# Antibody variants against a Flavobacteriaceae PKD domain-containing protein

The target is a PKD domain-containing protein from Flavobacteriaceae, possibly a single domain of it: MKKIATILILTAVFFASNSCSKSDDEAIVDCFGDSILTELKHSADGTNSKIINYSIQYSGSNTVTSVKWTFGDGTPAQTVNSATGAVAHTYAAGGTFEVKADVTVSKSGGSCTVSPKKSITVN

The starting binder is an antibody Fv with heavy and light variable domains: VH: EVQLVQSGAEVKKPGESLKISCKGSGYTFTDDFVGWVRQMPGKGLEWMGIIEPEKSVTRYSPSFQGQVTISADKSITTAYLQWSSLKASDTAMYYCARFLGISIDGGGHWGQGTLVTVSS VL: DIVMTQTPLSSPVTLGQPASISCRSSQSLVDGNGDNVLYWLQQRPGQPPRLLIYEASNRASGVPDRFSGSGAGTDFTLKISRVEAEDVGVYYCMQRMDLPLTFGGGTKVEIK

Folding the sequences together gives this model.
Amino acid sequence: MKKIATILILTAVFFASNSCSKSDDEAIVDCFGDSILTELKHSADGTNSKIINYSIQYSGSNTVTSVKWTFGDGTPAQTVNSATGAVAHTYAAGGTFEVKADVTVSKSGGSCTVSPKKSITVN
Amino acid sequence: EVQLVQSGAEVKKPGESLKISCKGSGYTFTDDFVGWVRQMPGKGLEWMGIIEPEKSVTRYSPSFQGQVTISADKSITTAYLQWSSLKASDTAMYYCARFLGISIDGGGHWGQGTLVTVSS
Amino acid sequence: DIVMTQTPLSSPVTLGQPASISCRSSQSLVDGNGDNVLYWLQQRPGQPPRLLIYEASNRASGVPDRFSGSGAGTDFTLKISRVEAEDVGVYYCMQRMDLPLTFGGGTKVEIK
């Protein structure tokens, strides 16, 4: 029982102890909270409507380390290593584009990637 | 014209179940979260919880965890708030909002409210 | 939980005169980007709340310039430079620094 059950119980006990431990709460990375505190922001340039200024607002207490932008127009993705990911992108033509930001948030016990997206109309 | 249209007022008895709805239109429903807010008669605002509609991921205020269920059906752009067994203390106005309708930038749209009255 | 304390509870104001509402949080609302994650809502009688001010000082779209927000850290103020009849209602501050989201107790603005 204990020798064979220890192997099977050790697997289950390791999993159960890891999920129930108070020290494991400090190691568990909760990404959902960061996702609801992260917003993709945009604004058209005041003089050229084909230029859209993108940034990330993160209202949590952790650290945004990078933002990878996918602009939805077939151009290559662009990574900005800053807390806001601020970037200006020029569209070749007007249209509606799905823009996504893959936001990396560094926090105790690891990191999270949260991916807000938004349909953007360019005039 | 972004709109959140809630289901109509409800009069219920203690112990009954209830599911109220919040239908979003005029925006891409899966681009935003939907939050639920309670306002008891003559009282302030209380955040109940939030749902991300694309993956149906929820987060509840601790005061409401286990007391209500928040869900969404993205195919009909609708979020729901439901009780399995109503109490008289659930008598309140319930608002849905785009999460960022209590929000940071441009997303300040709230439903018109659903009055729920629970009395014997 | 972050406790939000508003004062006053009631603000009767003569039409055309200013009103000032204070909100204090139990901890700093400065996020990792240096932004104050404090928001002001207006609830007119019989209506849902609406956003007035985001990030302490920025007016939401369609909000008249007689509304202004100021403050940082733990102390914030909403001002109405000249109160109009349509400004009657209850005003709430709200924090988005941490979950659960929490509101101040509200300040009722009314014409005296």

Numbering runs sequentially along each chain and follows no antibody convention. Binder residues are marked heavy or light, and all others belong to the target. Every structure and binding outcome described here is computed rather than measured.

The site comprises a helical stretch bearing Phe32 and Ile36, strands bearing Glu39, Gln57, Tyr58, Lys117 and Lys118, and nearby loops, including Ser59 to Asn62. At the start, heavy Phe33 and heavy Ile50 rest against the helix, heavy Asp31 pairs with Lys117, and light CDR1 and CDR3 meet the region around Ser59. Each variant is made from, and compared with, the best design so far, called the reference.

1. The first variant combines heavy Ile104 to Asp, light Asp31 to Ser and light Val37 to Thr. Predicted binding after these mutations is greatly improved, and the variant becomes the reference. In CDR3, heavy Ile104 only grazes Glu39, whereas the aspartate forms a salt bridge with Lys118. In CDR1, light Ser31 turns a packing contact with Tyr58 into a hydrogen bond to its backbone, light Thr37 stays against Ser59, and light Asn33 gains a bond to the Ala83 backbone. Both charge pairing and hydrogen bonding may contribute, but no mutation can be credited alone.

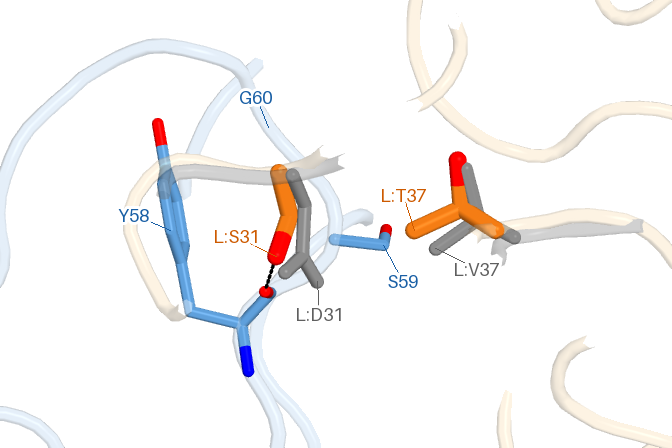
Light Asp31 to Ser and light Val37 to Thr beside Tyr58, Ser59 and Gly60, with old side chains gray, new ones orange and target residues blue. Only one of the repeated predictions is pictured each time, with dashes for its possible hydrogen bonds; the text follows the consensus of the predictions, so the two can differ.

2. Light Arg96 to Ser is predicted to weaken binding severely, and the reference stands. This CDR3 arginine forms a salt bridge with Glu39 while its backbone hydrogen bonds to Ser59. With serine, the antibody cannot be placed reliably on the target. A plausible cause is that a short, neutral side chain cannot replace the charge pair.

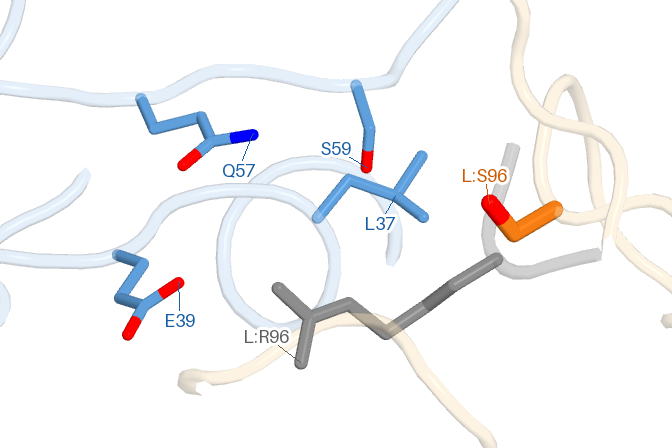
Light Arg96 to Ser, with Leu37, Glu39, Gln57 and Ser59.

3. The expectation for light Ser31 to Val is weaker binding, so serine stays. Valine still touches Ser59 but has no hydroxyl to offer the Tyr58 backbone. Light Gly32 also loses its backbone bond with Gly60, light Asn33 its bond to Ala83, and light Thr37 its contact with Ser59. The branched side chain appears to unsettle the whole loop.

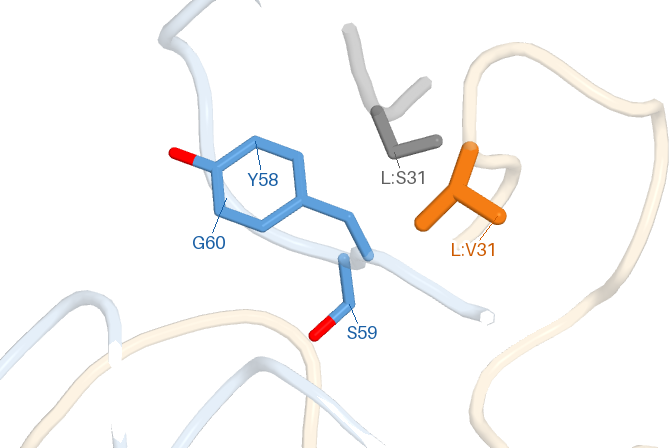
Light Ser31 to Val, with Tyr58, Ser59 and Gly60.

4. Computed binding after heavy Asp31 to Ser is reduced, and the mutation is dropped. The CDR1 aspartate lies against Lys117 and Lys118, pairs with the charge of Lys117 and hydrogen bonds to the Ser119 backbone. Serine merely brushes Lys117, and the bond from heavy Thr30 to that lysine disappears. This basic patch seems to favor a carboxylate.

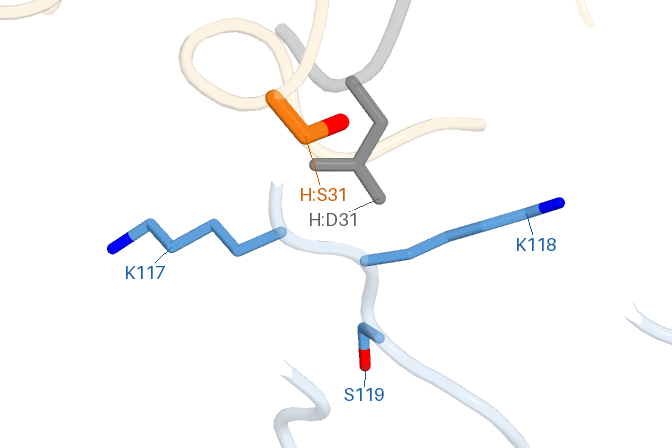
Heavy Asp31 to Ser, with Lys117, Lys118 and Ser119.

5. Light Ser31 to Leu weakens modelled binding and is not kept. Leucine contacts Gln57 and Ser59, but the bond to Tyr58 is gone and the antibody shifts on the target. The same neighboring contacts fail as with valine, suggesting that added hydrophobic surface is a poor trade for the loop's hydrogen bonds.

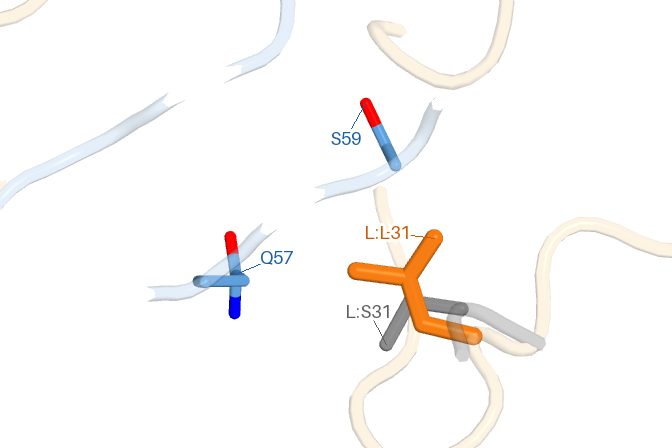
Light Ser31 to Leu near Gln57 and Ser59, with the old binder laid onto the new pose.

6. Heavy Thr30 to Ser, light Asn33 to Tyr and light Arg96 to Thr are together expected to weaken binding greatly, and none is retained. The original residues engage Lys117, Ala83, and Glu39 with Ser59, respectively. The variant has no dependable pose from which to read new contacts. Removing the arginine may be enough to explain this, given variant 2, but the effects cannot be separated.

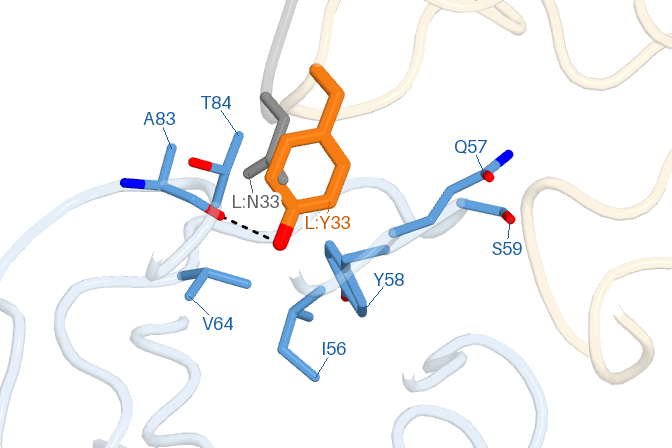
Light Asn33 to Tyr, with Ile56 to Ser59, Ala83 and Thr84.

7. Predicted binding after light Asn33 to Gln is improved, making this the reference. Asparagine hydrogen bonds to the backbone of Ala83. Glutamine, one methylene longer, keeps that bond, reaches the backbones of Ile56 and Tyr58, and lies along Gln57 and Tyr58. Light Arg96 also gains a bond to the Ile36 backbone. The extra reach probably lets the amide, both a donor and an acceptor, meet exposed main-chain groups.

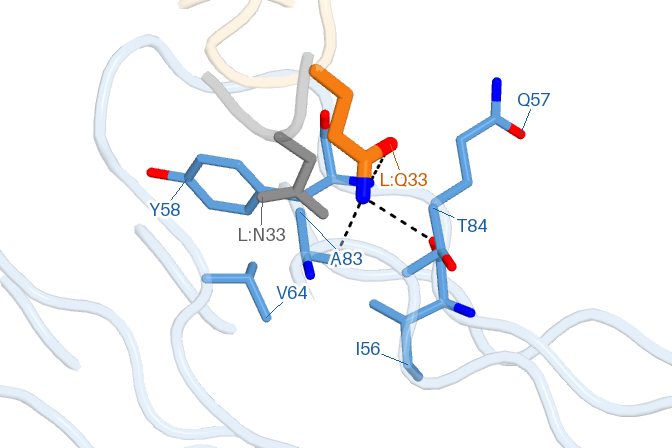
Light Asn33 to Gln, with Ile56, Gln57, Tyr58 and Ala83.

8. Heavy Asp31 to Arg is computed to weaken binding, so aspartate remains. Arginine finds a salt bridge with Glu98 and still touches Lys117, but gives up the Lys117 charge pair and the Ser119 bond. The heavy Thr30 bond to Lys117 and the light Arg96 bridge to Glu39 also vanish. The new pairing apparently cannot offset these losses and a positive charge placed beside lysines.

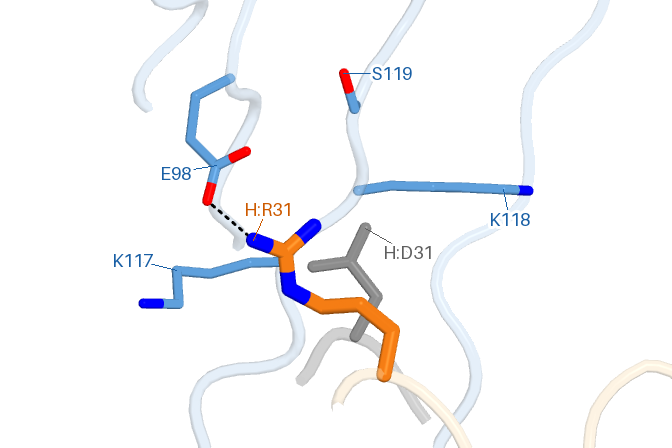
Heavy Asp31 to Arg, with Glu98, Lys117, Lys118 and Ser119.

9. The expected effect of light Gln33 to Val is weaker binding, and glutamine is kept. Valine rests against Tyr58 and Ala83, but its side chain cannot hydrogen bond to their backbones. Light Arg96 loses its bond to Ile36, and light Met97 its contact with Gly60. Packing alone seems insufficient here.

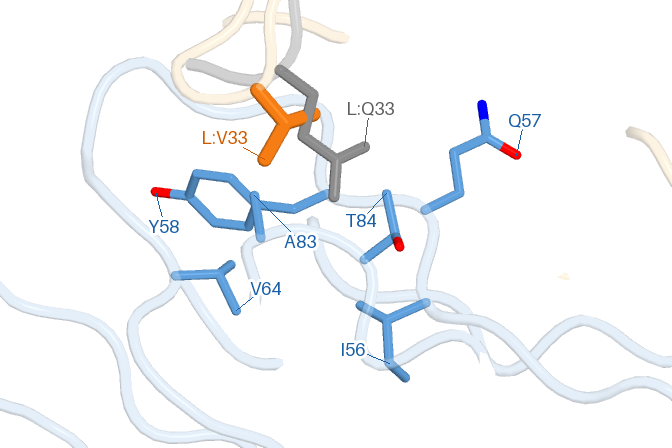
Light Gln33 to Val, with Ile56, Gln57, Tyr58 and Ala83.

10. After heavy Asp31 to Ala, light Ser31 to Arg and light Thr37 to Leu, modelled binding is sharply reduced, and the reference holds. The antibody adopts a different pose. The original residues engage Lys117 to Ser119 on the heavy side and Ser59 on the light side. Now alanine and leucine have no stable partner, and arginine only skims target Cys31. Losing the carboxylate while crowding light CDR1 may disrupt both regions, though the individual shares are unknown.

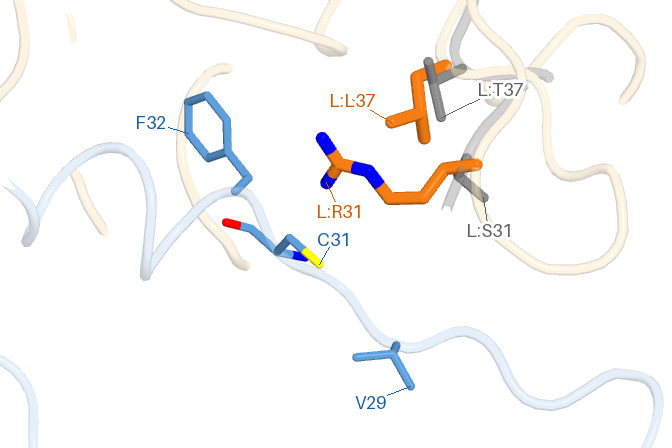
Light Ser31 to Arg and light Thr37 to Leu, with target Val29, Cys31 and Phe32 and the old binder laid onto the new pose.

11. Light Met97 to Thr improves predicted binding and enters the reference. The CDR3 methionine lies against Gly60 and Ser61, whereas threonine makes only glancing contact with them, Leu37 and Ser59. Elsewhere, heavy Arg59 gains contact with Ile36 and heavy Ile50 loses contact with Phe32. These changes do not clearly explain the gain.

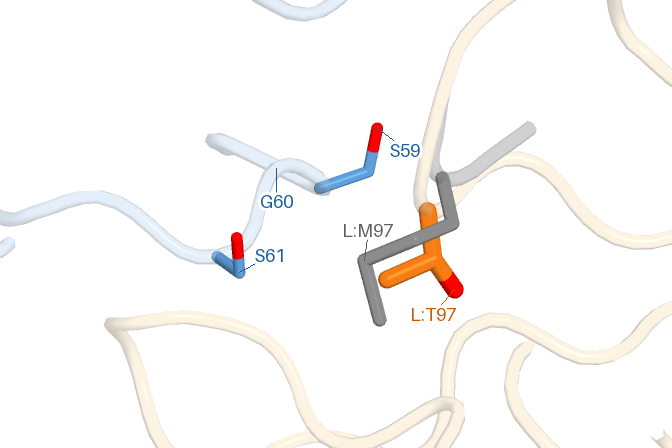
Light Met97 to Thr, with Ser59, Gly60 and Ser61.

12. The expectation for heavy Arg59 to His, heavy Gly101 to Lys and light Thr97 to Tyr is much weaker binding, so all are discarded. Histidine keeps the arginine's contact with Phe32 but loses Ile36 and the salt bridge to Asp30. Lysine, like the glycine before it, scarcely reaches Glu39, and it also brushes Lys118. Tyrosine settles against Ser61. Light Asp35 gains a hydrogen bond to Gln57, while heavy Glu52 leaves Phe32 and heavy Glu54 loses its bridge to Lys117. The broken charge pairs are a plausible cause, but no mutation is tested alone.

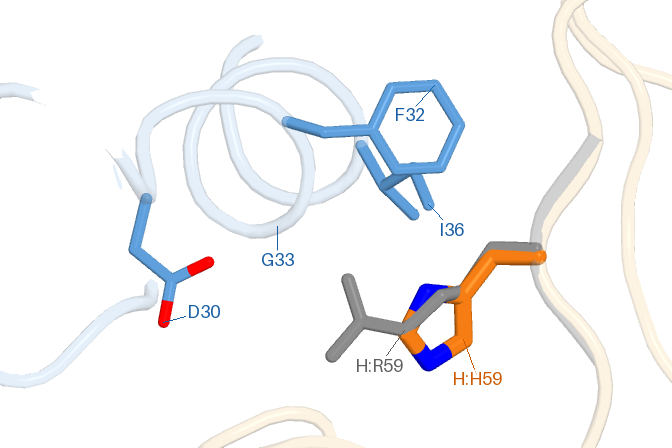
Heavy Arg59 to His, with Asp30, Phe32, Gly33 and Ile36.

13. Computed binding after heavy Val57 to Ile is about the same, and the reference keeps valine. Either side chain at this CDR2 position leans on Phe32, so the extra carbon appears tolerated without adding anything useful.

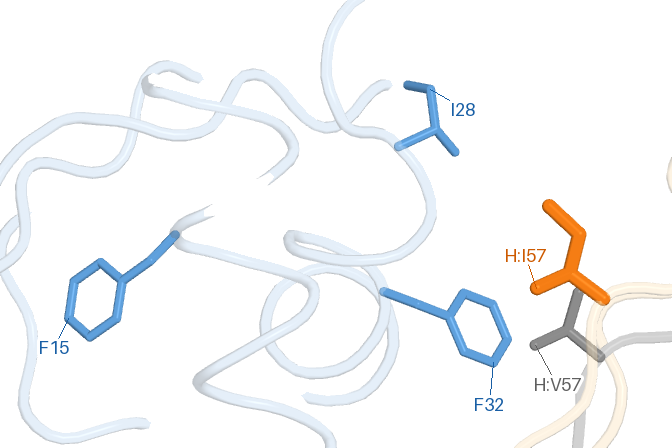
Heavy Val57 to Ile, with Phe15, Ile28 and Phe32.

14. Light Gly32 to Thr is predicted to weaken binding and is not adopted. Threonine preserves the backbone bond with Gly60, adds contact with Ser61 and Asn62, and hydrogen bonds to the Asn62 backbone. The contacts therefore do not account for the result. Glycine may permit a loop conformation that threonine strains.

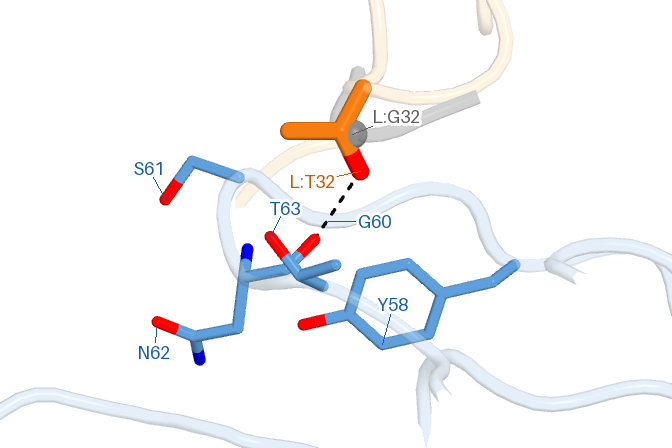
Light Gly32 to Thr, with Tyr58, Gly60, Ser61 and Asn62.

The best design overall is variant 11, which has a confidently modelled interface and is predicted to bind far better than the start. It carries heavy Asp104 with light Ser31, light Gln33, light Thr37 and light Thr97: VH: EVQLVQSGAEVKKPGESLKISCKGSGYTFTDDFVGWVRQMPGKGLEWMGIIEPEKSVTRYSPSFQGQVTISADKSITTAYLQWSSLKASDTAMYYCARFLGISDDGGGHWGQGTLVTVSS VL: DIVMTQTPLSSPVTLGQPASISCRSSQSLVSGQGDNTLYWLQQRPGQPPRLLIYEASNRASGVPDRFSGSGAGTDFTLKISRVEAEDVGVYYCMQRTDLPLTFGGGTKVEIK

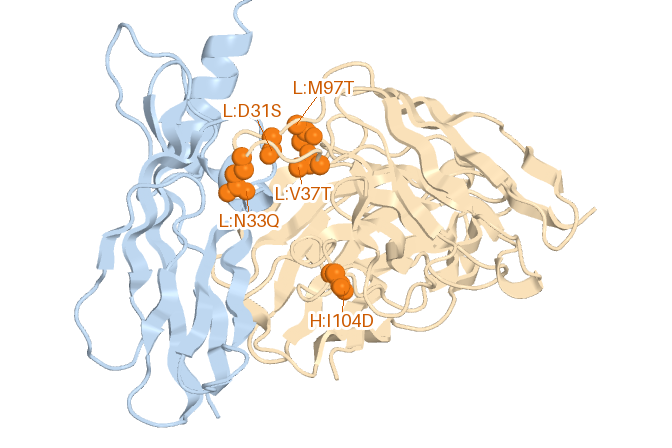
The final complex, with the target pale blue, the binder pale orange and side chains that differ from the start as orange spheres.

The predictions favor a binder that covers Phe32 and Ile36 with hydrophobic side chains and matches the surrounding charges. Heavy Phe33, heavy Ile50, heavy Leu100, light Leu99 and either valine or isoleucine at heavy 57 provide the cover. The best-supported charge pairs are light Arg96 with Glu39 and heavy Asp31 with Lys117. Heavy Arg59, opposite Asp30, and heavy Asp104 are supported only by combined mutations, and the latter's bridge to Lys118 is not among the final design's main contacts.

Along Ile56 to Gly60, the predictions favor a compact light CDR1 that hydrogen bonds to the target backbone, with serine at light 31, glycine at light 32 and glutamine at light 33. Nearby, they prefer threonine to methionine at light 97. They disfavor removing the charge of light Arg96, neutralizing or reversing heavy Asp31, placing aliphatic side chains at light 31 or light 33, and replacing light Gly32 with threonine, even though that adds contacts.